# Reading a minibinder's interface with a BrnT toxin

A tryptophan extends its broad ring from a loop of the BrnT family toxin of Meiothermus ruber. It belongs to a site of loops and strands, rich in leucine and proline, that is the target of a 65-residue helical minibinder.

Target sequence: MEVLNQMERAGTVLEMGGYWSLLPSADKNWEPNVIITAEIEGKIRRKHNVRPQEVHQALADPKRRSRPVMSEGENPVALVVGSTDAGRKLTMIVILLPDSLYLVSARTARAREIAEVHYE

Starting binder: SKEIEEFIKKIKRILKSGKYSIEELEELIEKIEKLLKENGPNYVLKFFKYIVKQRLKQLKKEQSQ

In silico complex, binder last:
């Protein structure tokens, strides 16, 4: 799935200045189950050198930031930026399910993605 | 749509404040659903509906125990 590439064209000045910026900050009461299939684990390891532990850490980052991603399905899709325990910034694409987050993609965050969600 | 944009700004302010009731969150969800019916699919409204529902679930859990 090439969601990250498509989003670069959609993530313009309006999203950087606006209301597209936030999945809620992590707090102790919002810790959804994270689903990483074997296929996705292999893909992110091979293509981006990202391990499942790094995804879990970055999604648990209290400073994480997010924005919606264009999607046609019933469930919303979000771009999430967060830091691993080691300080590596990841961009992750997740499908937001009622009780879980389904990982679609994860890679080292690009400067534009960090700026678009106002991650500091 | 300016109506939708201003409504999203309102949702963000309410959520950031941390000061909201179950009734207020339920009203937000009802309005999101109304806007989706009137205006058709909107991935931003779909996202914020999810967010408000998660906060509602959290708040109901806190009040039940």
């Amino acid at each position: 799935m090439e969601v990250l590439n498509q989003m670069e064209r959609a993530g313009t000045v309006l999203e950087m200045g606006g209301y597209w910026s936030l999945l809620p900050s992590a707090d102790k009461n919002w810790e959804p189950n994270v689903i990483i299939t074997a296929e996705i684990e292999g893909k992110i390891r091979r293509k981006h050198n990202v391990r499942p532990q790094e995804v879990h850490q970055a999604l648990a980052d209290p400073k994480r930031r997010s924005r919606p991603v264009m999607s046609e399905g019933e469930n919303p899709v979000a771009l999430v930026v967060g830091s691993t325990d080691a300080g590596r910034k990841l961009t992750m694409i997740v499908i937001l399910l009622p009780d879980s987050l389904y990982l679609v993609s994860a890679r080292t965050a690009r400067a534009r993605e960090i700026a678009e969600v106002h991650y500091e | 749509s300016k109506e939708i944009e201003e409504f999203i700004k309102k949702i963000k302010r309410i959520l950031k404040s941390g000061k909201y009731s179950i009734e207020e969150l339920e009203e937000l969800i009802e309005k999101i659903e109304k806007l989706l019916k009137e205006n058709g699919p909107n991935y931003v409204l779909k996202f914020f509906k999810y967010i408000v529902k998660q906060r509602l679930k959290q708040l109901k859990k806190e009040q039940s125990q």

Every structure and outcome here is a prediction, with no binding measurement behind it.

The binder's third helix lies along the site, while its first helix reaches the target's Tyr19. Each mutant is made from the best design so far and compared with it.

## Y50W

Problem: The binder's Tyr50, in helix 3, rests against the target's Pro76, Leu96 and Leu97. How does a larger aromatic fare?

Solution: Y50W is predicted to be advantageous and is carried forward. Tryptophan keeps tyrosine's hydrogen bond to the Leu97 backbone and its contacts with Pro76 and Leu96. It gives up packing against Leu97 but reaches the target's Leu23, Trp30 and Leu101, suggesting that the wider ring fills this hydrophobic pocket better.

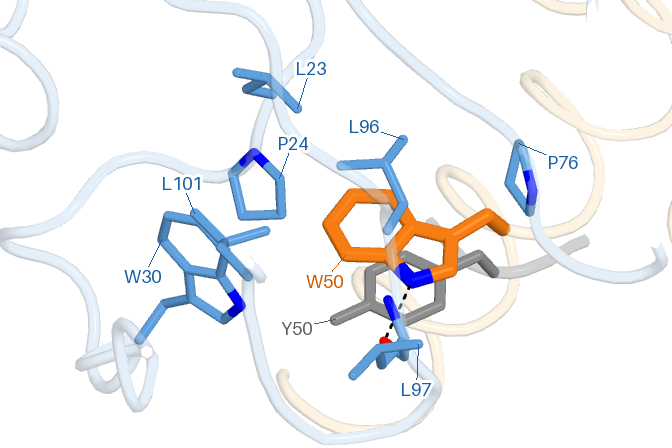
Y50W near the target's Leu23, Trp30, Pro76, Leu96 and Leu101, with the old side chain gray, the new one orange and target residues blue. Here and below, any dashes link polar atoms that lie close in one sampled model; the text goes by what most predictions agree on, which may be fewer bonds.

## Y43F and I51A

Problem: What happens when helix 3 loses a hydroxyl at position 43 and most of its side chain at 51?

Solution: The pair underperforms in silico. Phenylalanine retains tyrosine's contacts with the target's Pro68, Val69 and Met70. Ile51 lay against the target's Leu22 and Leu23, whereas alanine only grazes Leu22. Lost hydrophobic contact is a plausible cause, but the mutations are not separated.

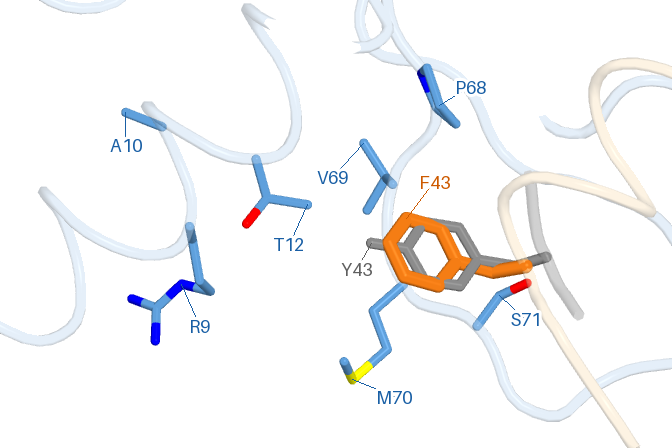
Y43F beside the target's Pro68, Val69 and Met70.

## K12M and I51Q

Problem: Helix 1 trades a charge for methionine, and helix 3 trades isoleucine for an amide. What is the net effect?

Solution: This mutant outperforms the best design so far in silico, and both mutations stay. Position 12 still meets the target's Tyr19 and exchanges Leu22 for Met16, a reasonable nonpolar partner for methionine. Position 51 keeps the target's Leu22 but lets go of Leu23. Neither mutation can be credited alone.

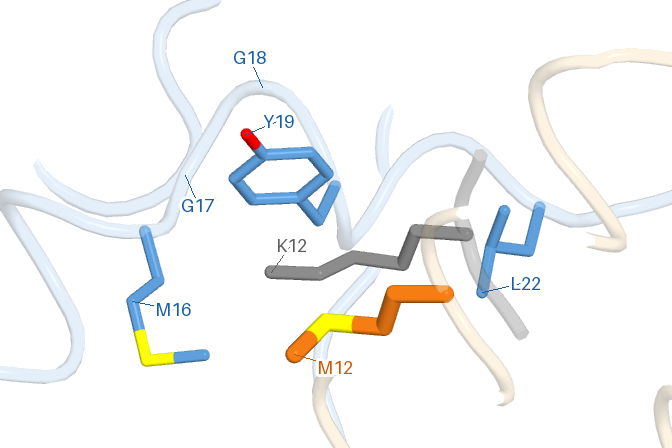
K12M near the target's Met16, Tyr19 and Leu22.

## I4Y

Problem: Does an aromatic ring early in helix 1 make a difference?

Solution: I4Y is predicted to be tolerated, without gain, and is not kept. Neither isoleucine nor tyrosine makes lasting contact with the target. The binder's Met12 loses touch with the target's Met16, at no evident cost.

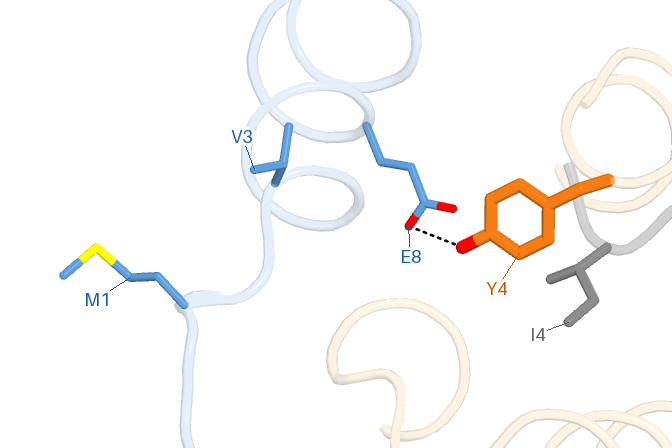
I4Y with the target's Met1, Val3 and Glu8.

## K16E

Problem: The binder's Lys16, in helix 1, leans on the target's Tyr19. What does reversing its charge do?

Solution: The reversal is predicted to be advantageous, so K16E joins the design. Glutamate has no steady partner on the target, but the binder settles differently: its Phe47 gains the target's Ser66, while its Met12 leaves the target's Met16. The repositioning may help, although the contacts offer no clear explanation.

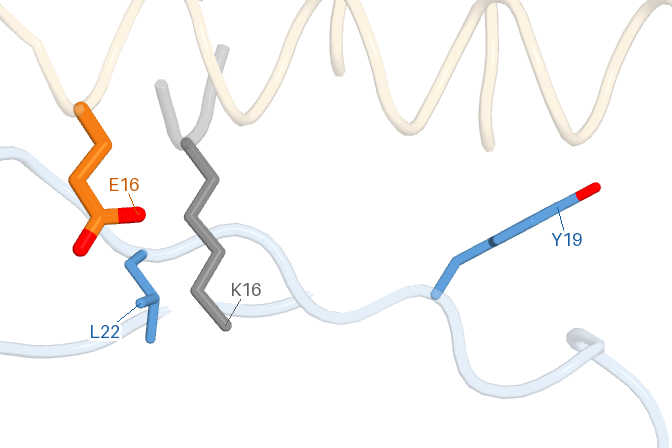
K16E near the target's Tyr19 and Leu22.

## F47Y

Problem: The binder's Phe47, in helix 3, sits among the target's Ser66, Arg67, Pro68, Ala78 and Leu96. How is an added hydroxyl received?

Solution: F47Y is predicted to be tolerated but leaves the design level, so phenylalanine stays. The ring keeps its other neighbors, and tyrosine hydrogen-bonds to the side chain and backbone of Ser66. Those bonds may only repay the cost of taking a polar group out of water.

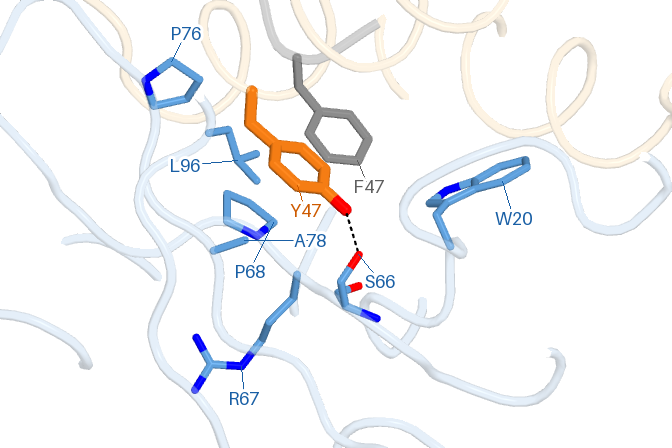
F47Y among the target's Ser66, Arg67, Pro68, Ala78 and Leu96.

## S1T

Problem: What comes of adding a methyl group to the binder's first residue?

Solution: In silico the result is essentially unchanged, and serine remains. Neither residue holds on to the target from this terminal loop. A hydrogen bond appears between the binder's Gln54 and the target's Trp30, with no discernible benefit.

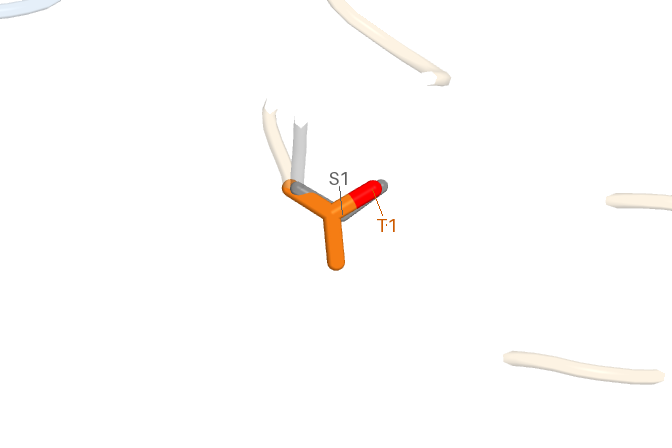
S1T, with the old binder laid onto the new pose and no target residue close enough to draw.

## S1W

Problem: And if that first residue becomes tryptophan?

Solution: S1W underperforms in silico. Like serine, tryptophan makes no stable contact with the target, so the interface does not account for the decline.

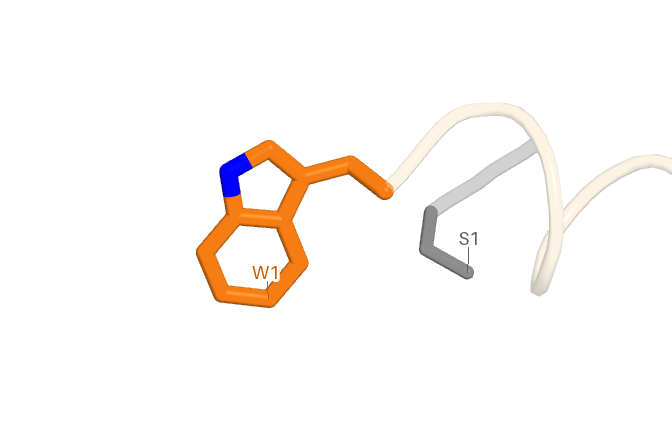
S1W, with no target residue near enough to be shown.

## W50L and K57L

Problem: What do leucines at positions 50 and 57 of helix 3 offer this leucine-rich site?

Solution: Together they are predicted to be severely damaging, and the binder can no longer be placed reliably. Trp50 had filled the pocket by the target's Trp30. Lys57 had hydrogen-bonded to the target's Pro98 backbone and formed a salt bridge with Asp99. Leucine is smaller than tryptophan and cannot make lysine's polar bonds, so either loss could matter.

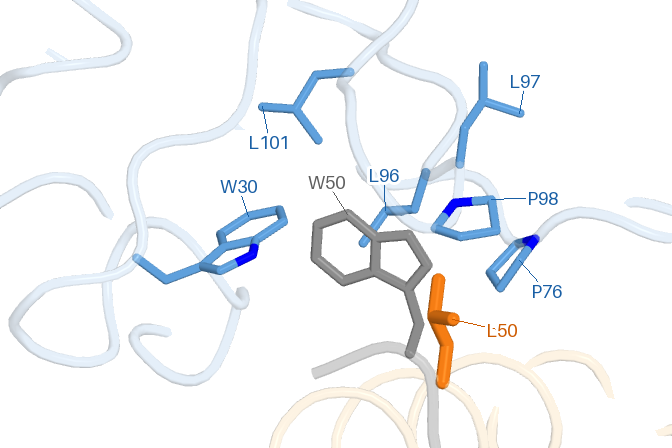
W50L with the target's Trp30, Pro76, Leu96 and Leu101.

## E16L and F47L

Problem: How do leucines fare in place of the binder's Glu16 and Phe47?

Solution: This mutant underperforms by a wide margin in silico. Position 16 goes from no steady contact to brushing the target's Gly18. Position 47 retains the target's Pro68 and Leu96 but loses Ser66, Arg67 and Ala78. The missing ring is the likelier cause, though the pair cannot prove it.

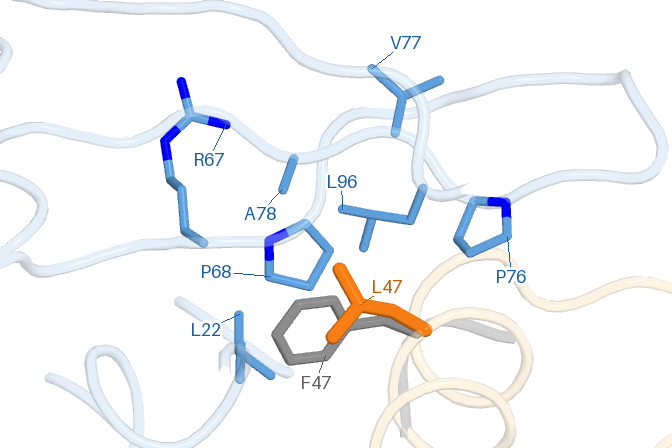
F47L near the target's Arg67, Pro68, Ala78 and Leu96, with the old binder laid onto the new pose.

## Y43M and Q54M

Problem: What follows when flexible methionines replace Tyr43 and Gln54 in helix 3?

Solution: The prediction is for heavy damage. Met43 keeps the target's Val69 and Met70 but loses Pro68. Met54 cannot reproduce glutamine's hydrogen bond to the target's Pro98 backbone and only skims Trp30 and Pro98. The binder also moves, its Val44 leaving the target's Pro68 for Trp20 and its Lys46 releasing Ser71. The blame cannot be divided between the mutations.

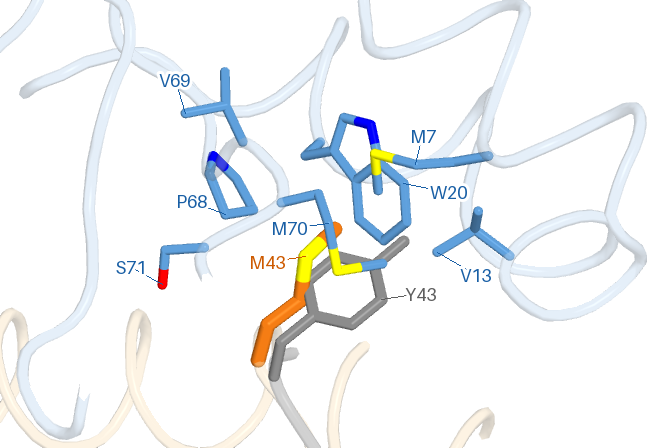
Y43M beside the target's Pro68, Val69, Met70 and Ser71.

## F48K

Problem: The binder's Phe48, in helix 3, just brushes the target's Ser21. What does lysine do there?

Solution: F48K is predicted to be damaging. Lysine finds no lasting partner, and the neighboring Phe47 loses the target's Ser66. Phe48 may help position that ring or support the binder's fold, since its own contact seems too faint to explain the result.

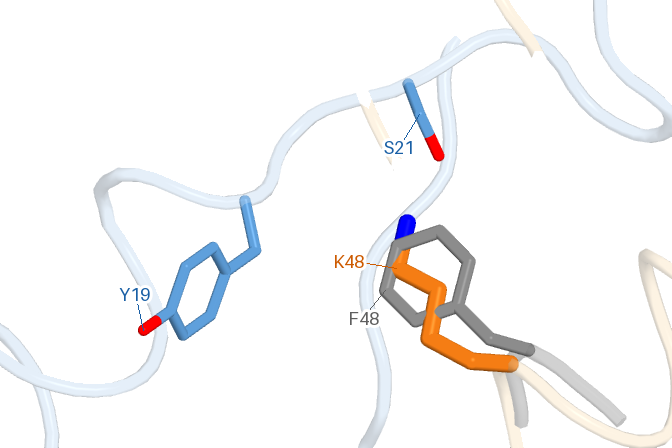
F48K near the target's Tyr19 and Ser21.

## Y43R

Problem: How does a long, positively charged side chain compare with the binder's Tyr43?

Solution: Arginine underperforms sharply in silico. It still touches the target's Val69 and Met70 but not Pro68, and the binder's Lys46 loses its hydrogen bonds to the target's Ser71 and Gly73. Aromatic rings stack well against proline, so tyrosine may seat this end of the helix in a way arginine cannot.

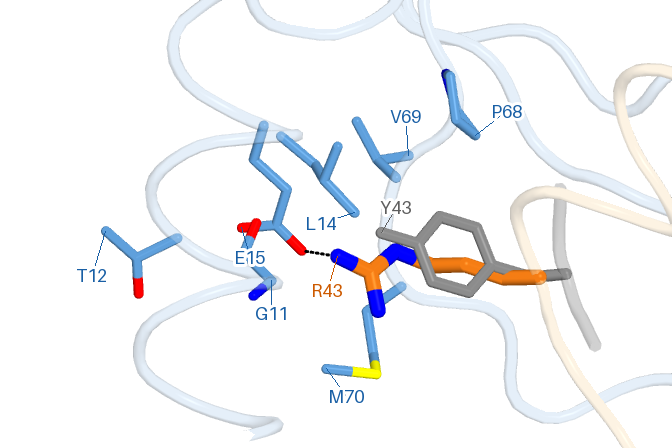
Y43R with the target's Pro68, Val69 and Met70.

## F47Q

Problem: The binder's position 47 borders both polar and nonpolar target residues. What does glutamine make of them?

Solution: F47Q is predicted to be highly damaging. Glutamine holds the target's Pro68 and Leu96 but gives up Ser66, Arg67 and Ala78. The binder shifts, and its Lys46 parts from the target's Ser71. New hydrogen bonds from the binder's Gln54 and Gln58, to the target's Trp30 and Lys28 backbone respectively, apparently cannot compensate.

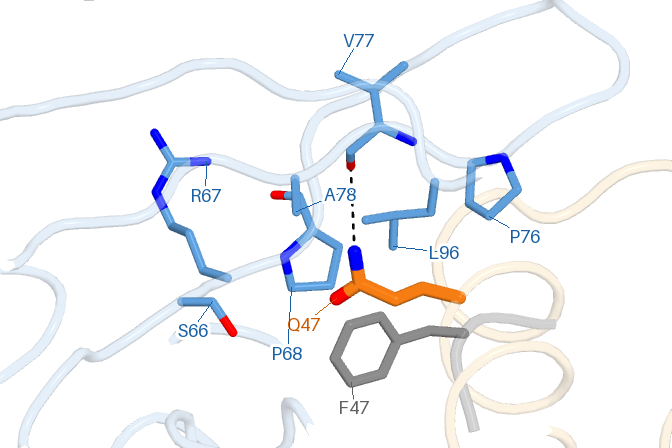
F47Q among the target's Ser66, Arg67, Pro68, Ala78 and Leu96.

## F47L

Problem: What does leucine do at the binder's position 47 when Glu16 is left in place?

Solution: On its own, F47L underperforms badly in silico. Leucine touches the target's Leu22 and Pro68, abandoning Ser66, Arg67, Ala78 and Leu96. This mutation could therefore account for the earlier result with E16L. Since tyrosine is tolerated while leucine and glutamine are not, the pocket seems to need a broad, flat ring.

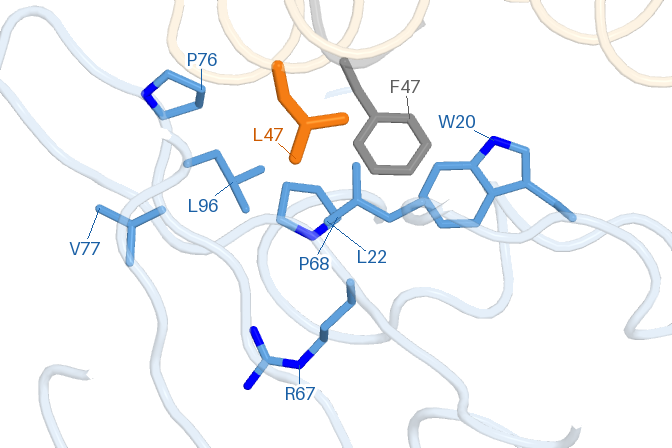
F47L near the target's Leu22, Arg67, Pro68 and Leu96.

## Y43A

Problem: What happens when the binder's Tyr43 is trimmed to a methyl group?

Solution: Y43A is predicted to be damaging, though less so than arginine. Alanine keeps the target's Met70 but loses Pro68 and Val69, and the binder's Val44 also comes away from Pro68. Unlike arginine, it spares the hydrogen bonds of the binder's Lys46, which may soften the loss.

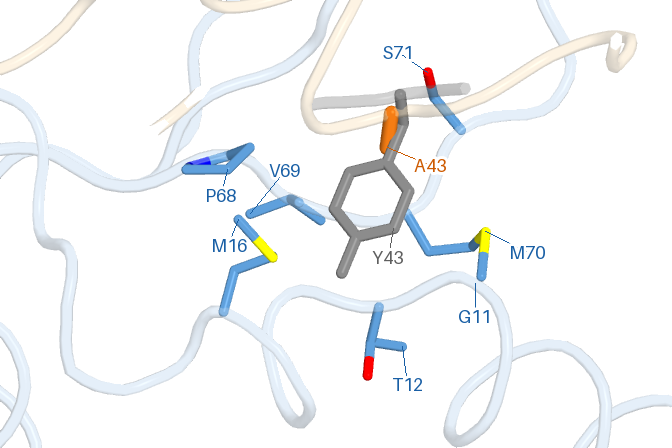
Y43A beside the target's Pro68, Val69 and Met70.

## Y43D and Q51N

Problem: How does helix 3 fare with short polar side chains at positions 43 and 51?

Solution: The combination underperforms in silico. Asp43 keeps the target's Met70 and hydrogen-bonds to the Ser71 backbone, but it loses Pro68 and Val69, and the binder's Lys46 releases Ser71. Where Gln51 made only glancing contacts, asparagine meets the target's Leu22 and bonds to the Leu23 backbone. The result is consistent with a need for the ring at 43, without isolating it.

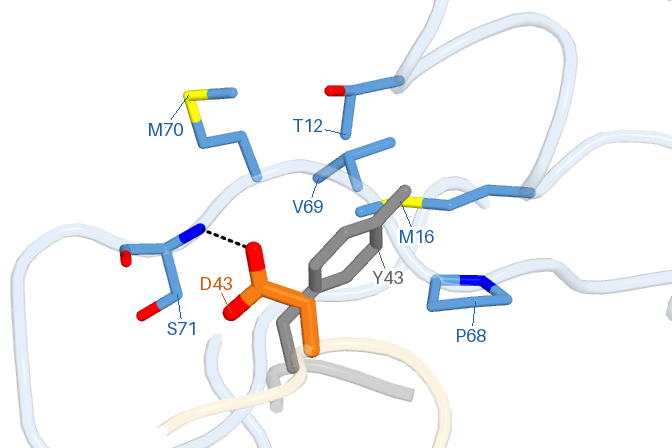
Y43D with the target's Pro68, Val69, Met70 and Ser71.

## W50E

Problem: What is the effect of glutamate in place of the binder's Trp50?

Solution: W50E is predicted to be severely damaging, leaving no dependable model of the complex. Tryptophan lay against the target's Trp30, Pro76, Leu96 and Leu101 and bonded to the Leu97 backbone. Glutamate would probably underfill that pocket and bury a charge among nonpolar groups.

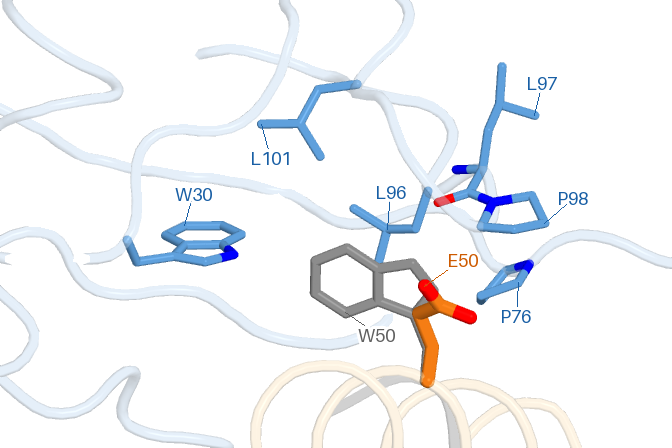
W50E laid onto the earlier design's pose, near the target's Trp30, Pro76, Leu96 and Leu101.

## M12E and V44I

Problem: What results from an acid at position 12 of helix 1 and a slightly larger branched residue at 44 of helix 3?

Solution: Both together are predicted to be tolerated, with no advantage, and neither is adopted. Glu12 rests against the target's Trp20, which methionine only grazed. Ile44 keeps valine's contact with the target's Pro68 but loses Tyr19. The changes may be minor or may offset each other.

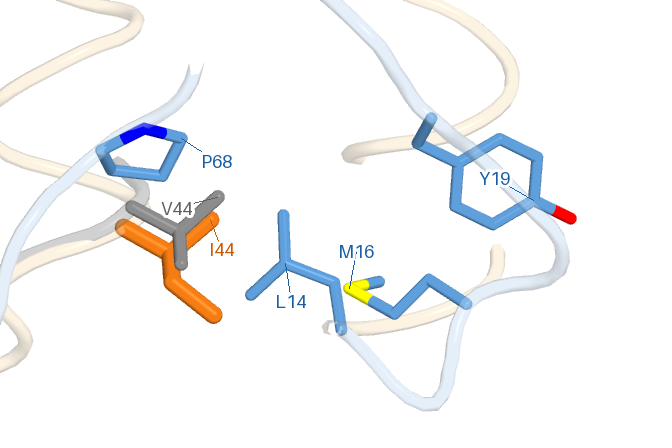
V44I near the target's Tyr19 and Pro68.

## The resulting design

The best design overall carries K12M, K16E, Y50W and I51Q. It far outperforms the starting binder in silico, and its interface is predicted with confidence.

Final binder: SKEIEEFIKKIMRILESGKYSIEELEELIEKIEKLLKENGPNYVLKFFKWQVKQRLKQLKKEQSQ

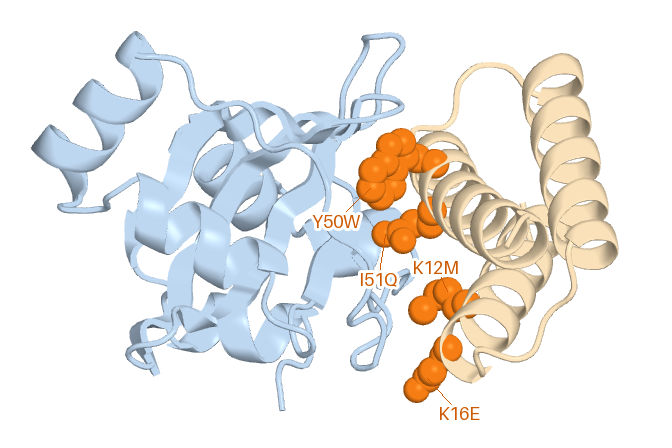
The whole final complex, with the target pale blue, the binder pale orange and the side chains that differ from the start as orange spheres.

## What this target wants

The predictions favor a helix presenting three aromatic side chains. Binder position 50 does best with tryptophan, lodged among the target's Trp30, Pro76, Leu96 and Leu101 and bonded to the Leu97 backbone. Position 47 takes phenylalanine or tyrosine against the target's Arg67, Pro68, Ala78 and Leu96. Position 43 favors tyrosine across the target's Pro68, Val69 and Met70, though phenylalanine is never tested there alone.

Polar contacts flank these rings in the model. The binder's Lys46 bonds to the target's Ser71 and Gly73, its Gln54 and Lys57 bond to the Pro98 backbone, and Lys57 also pairs with Asp99. These seem worth preserving, although no single mutation tests them. The predictions also favor glutamate over lysine at binder position 16 and phenylalanine over lysine at 48, for less clear reasons.

The main thing to avoid is replacing the three rings with aliphatic, polar or charged side chains, even ones that add a hydrogen bond. Extra bulk at the binder's amino terminus, away from the site, brings no predicted benefit.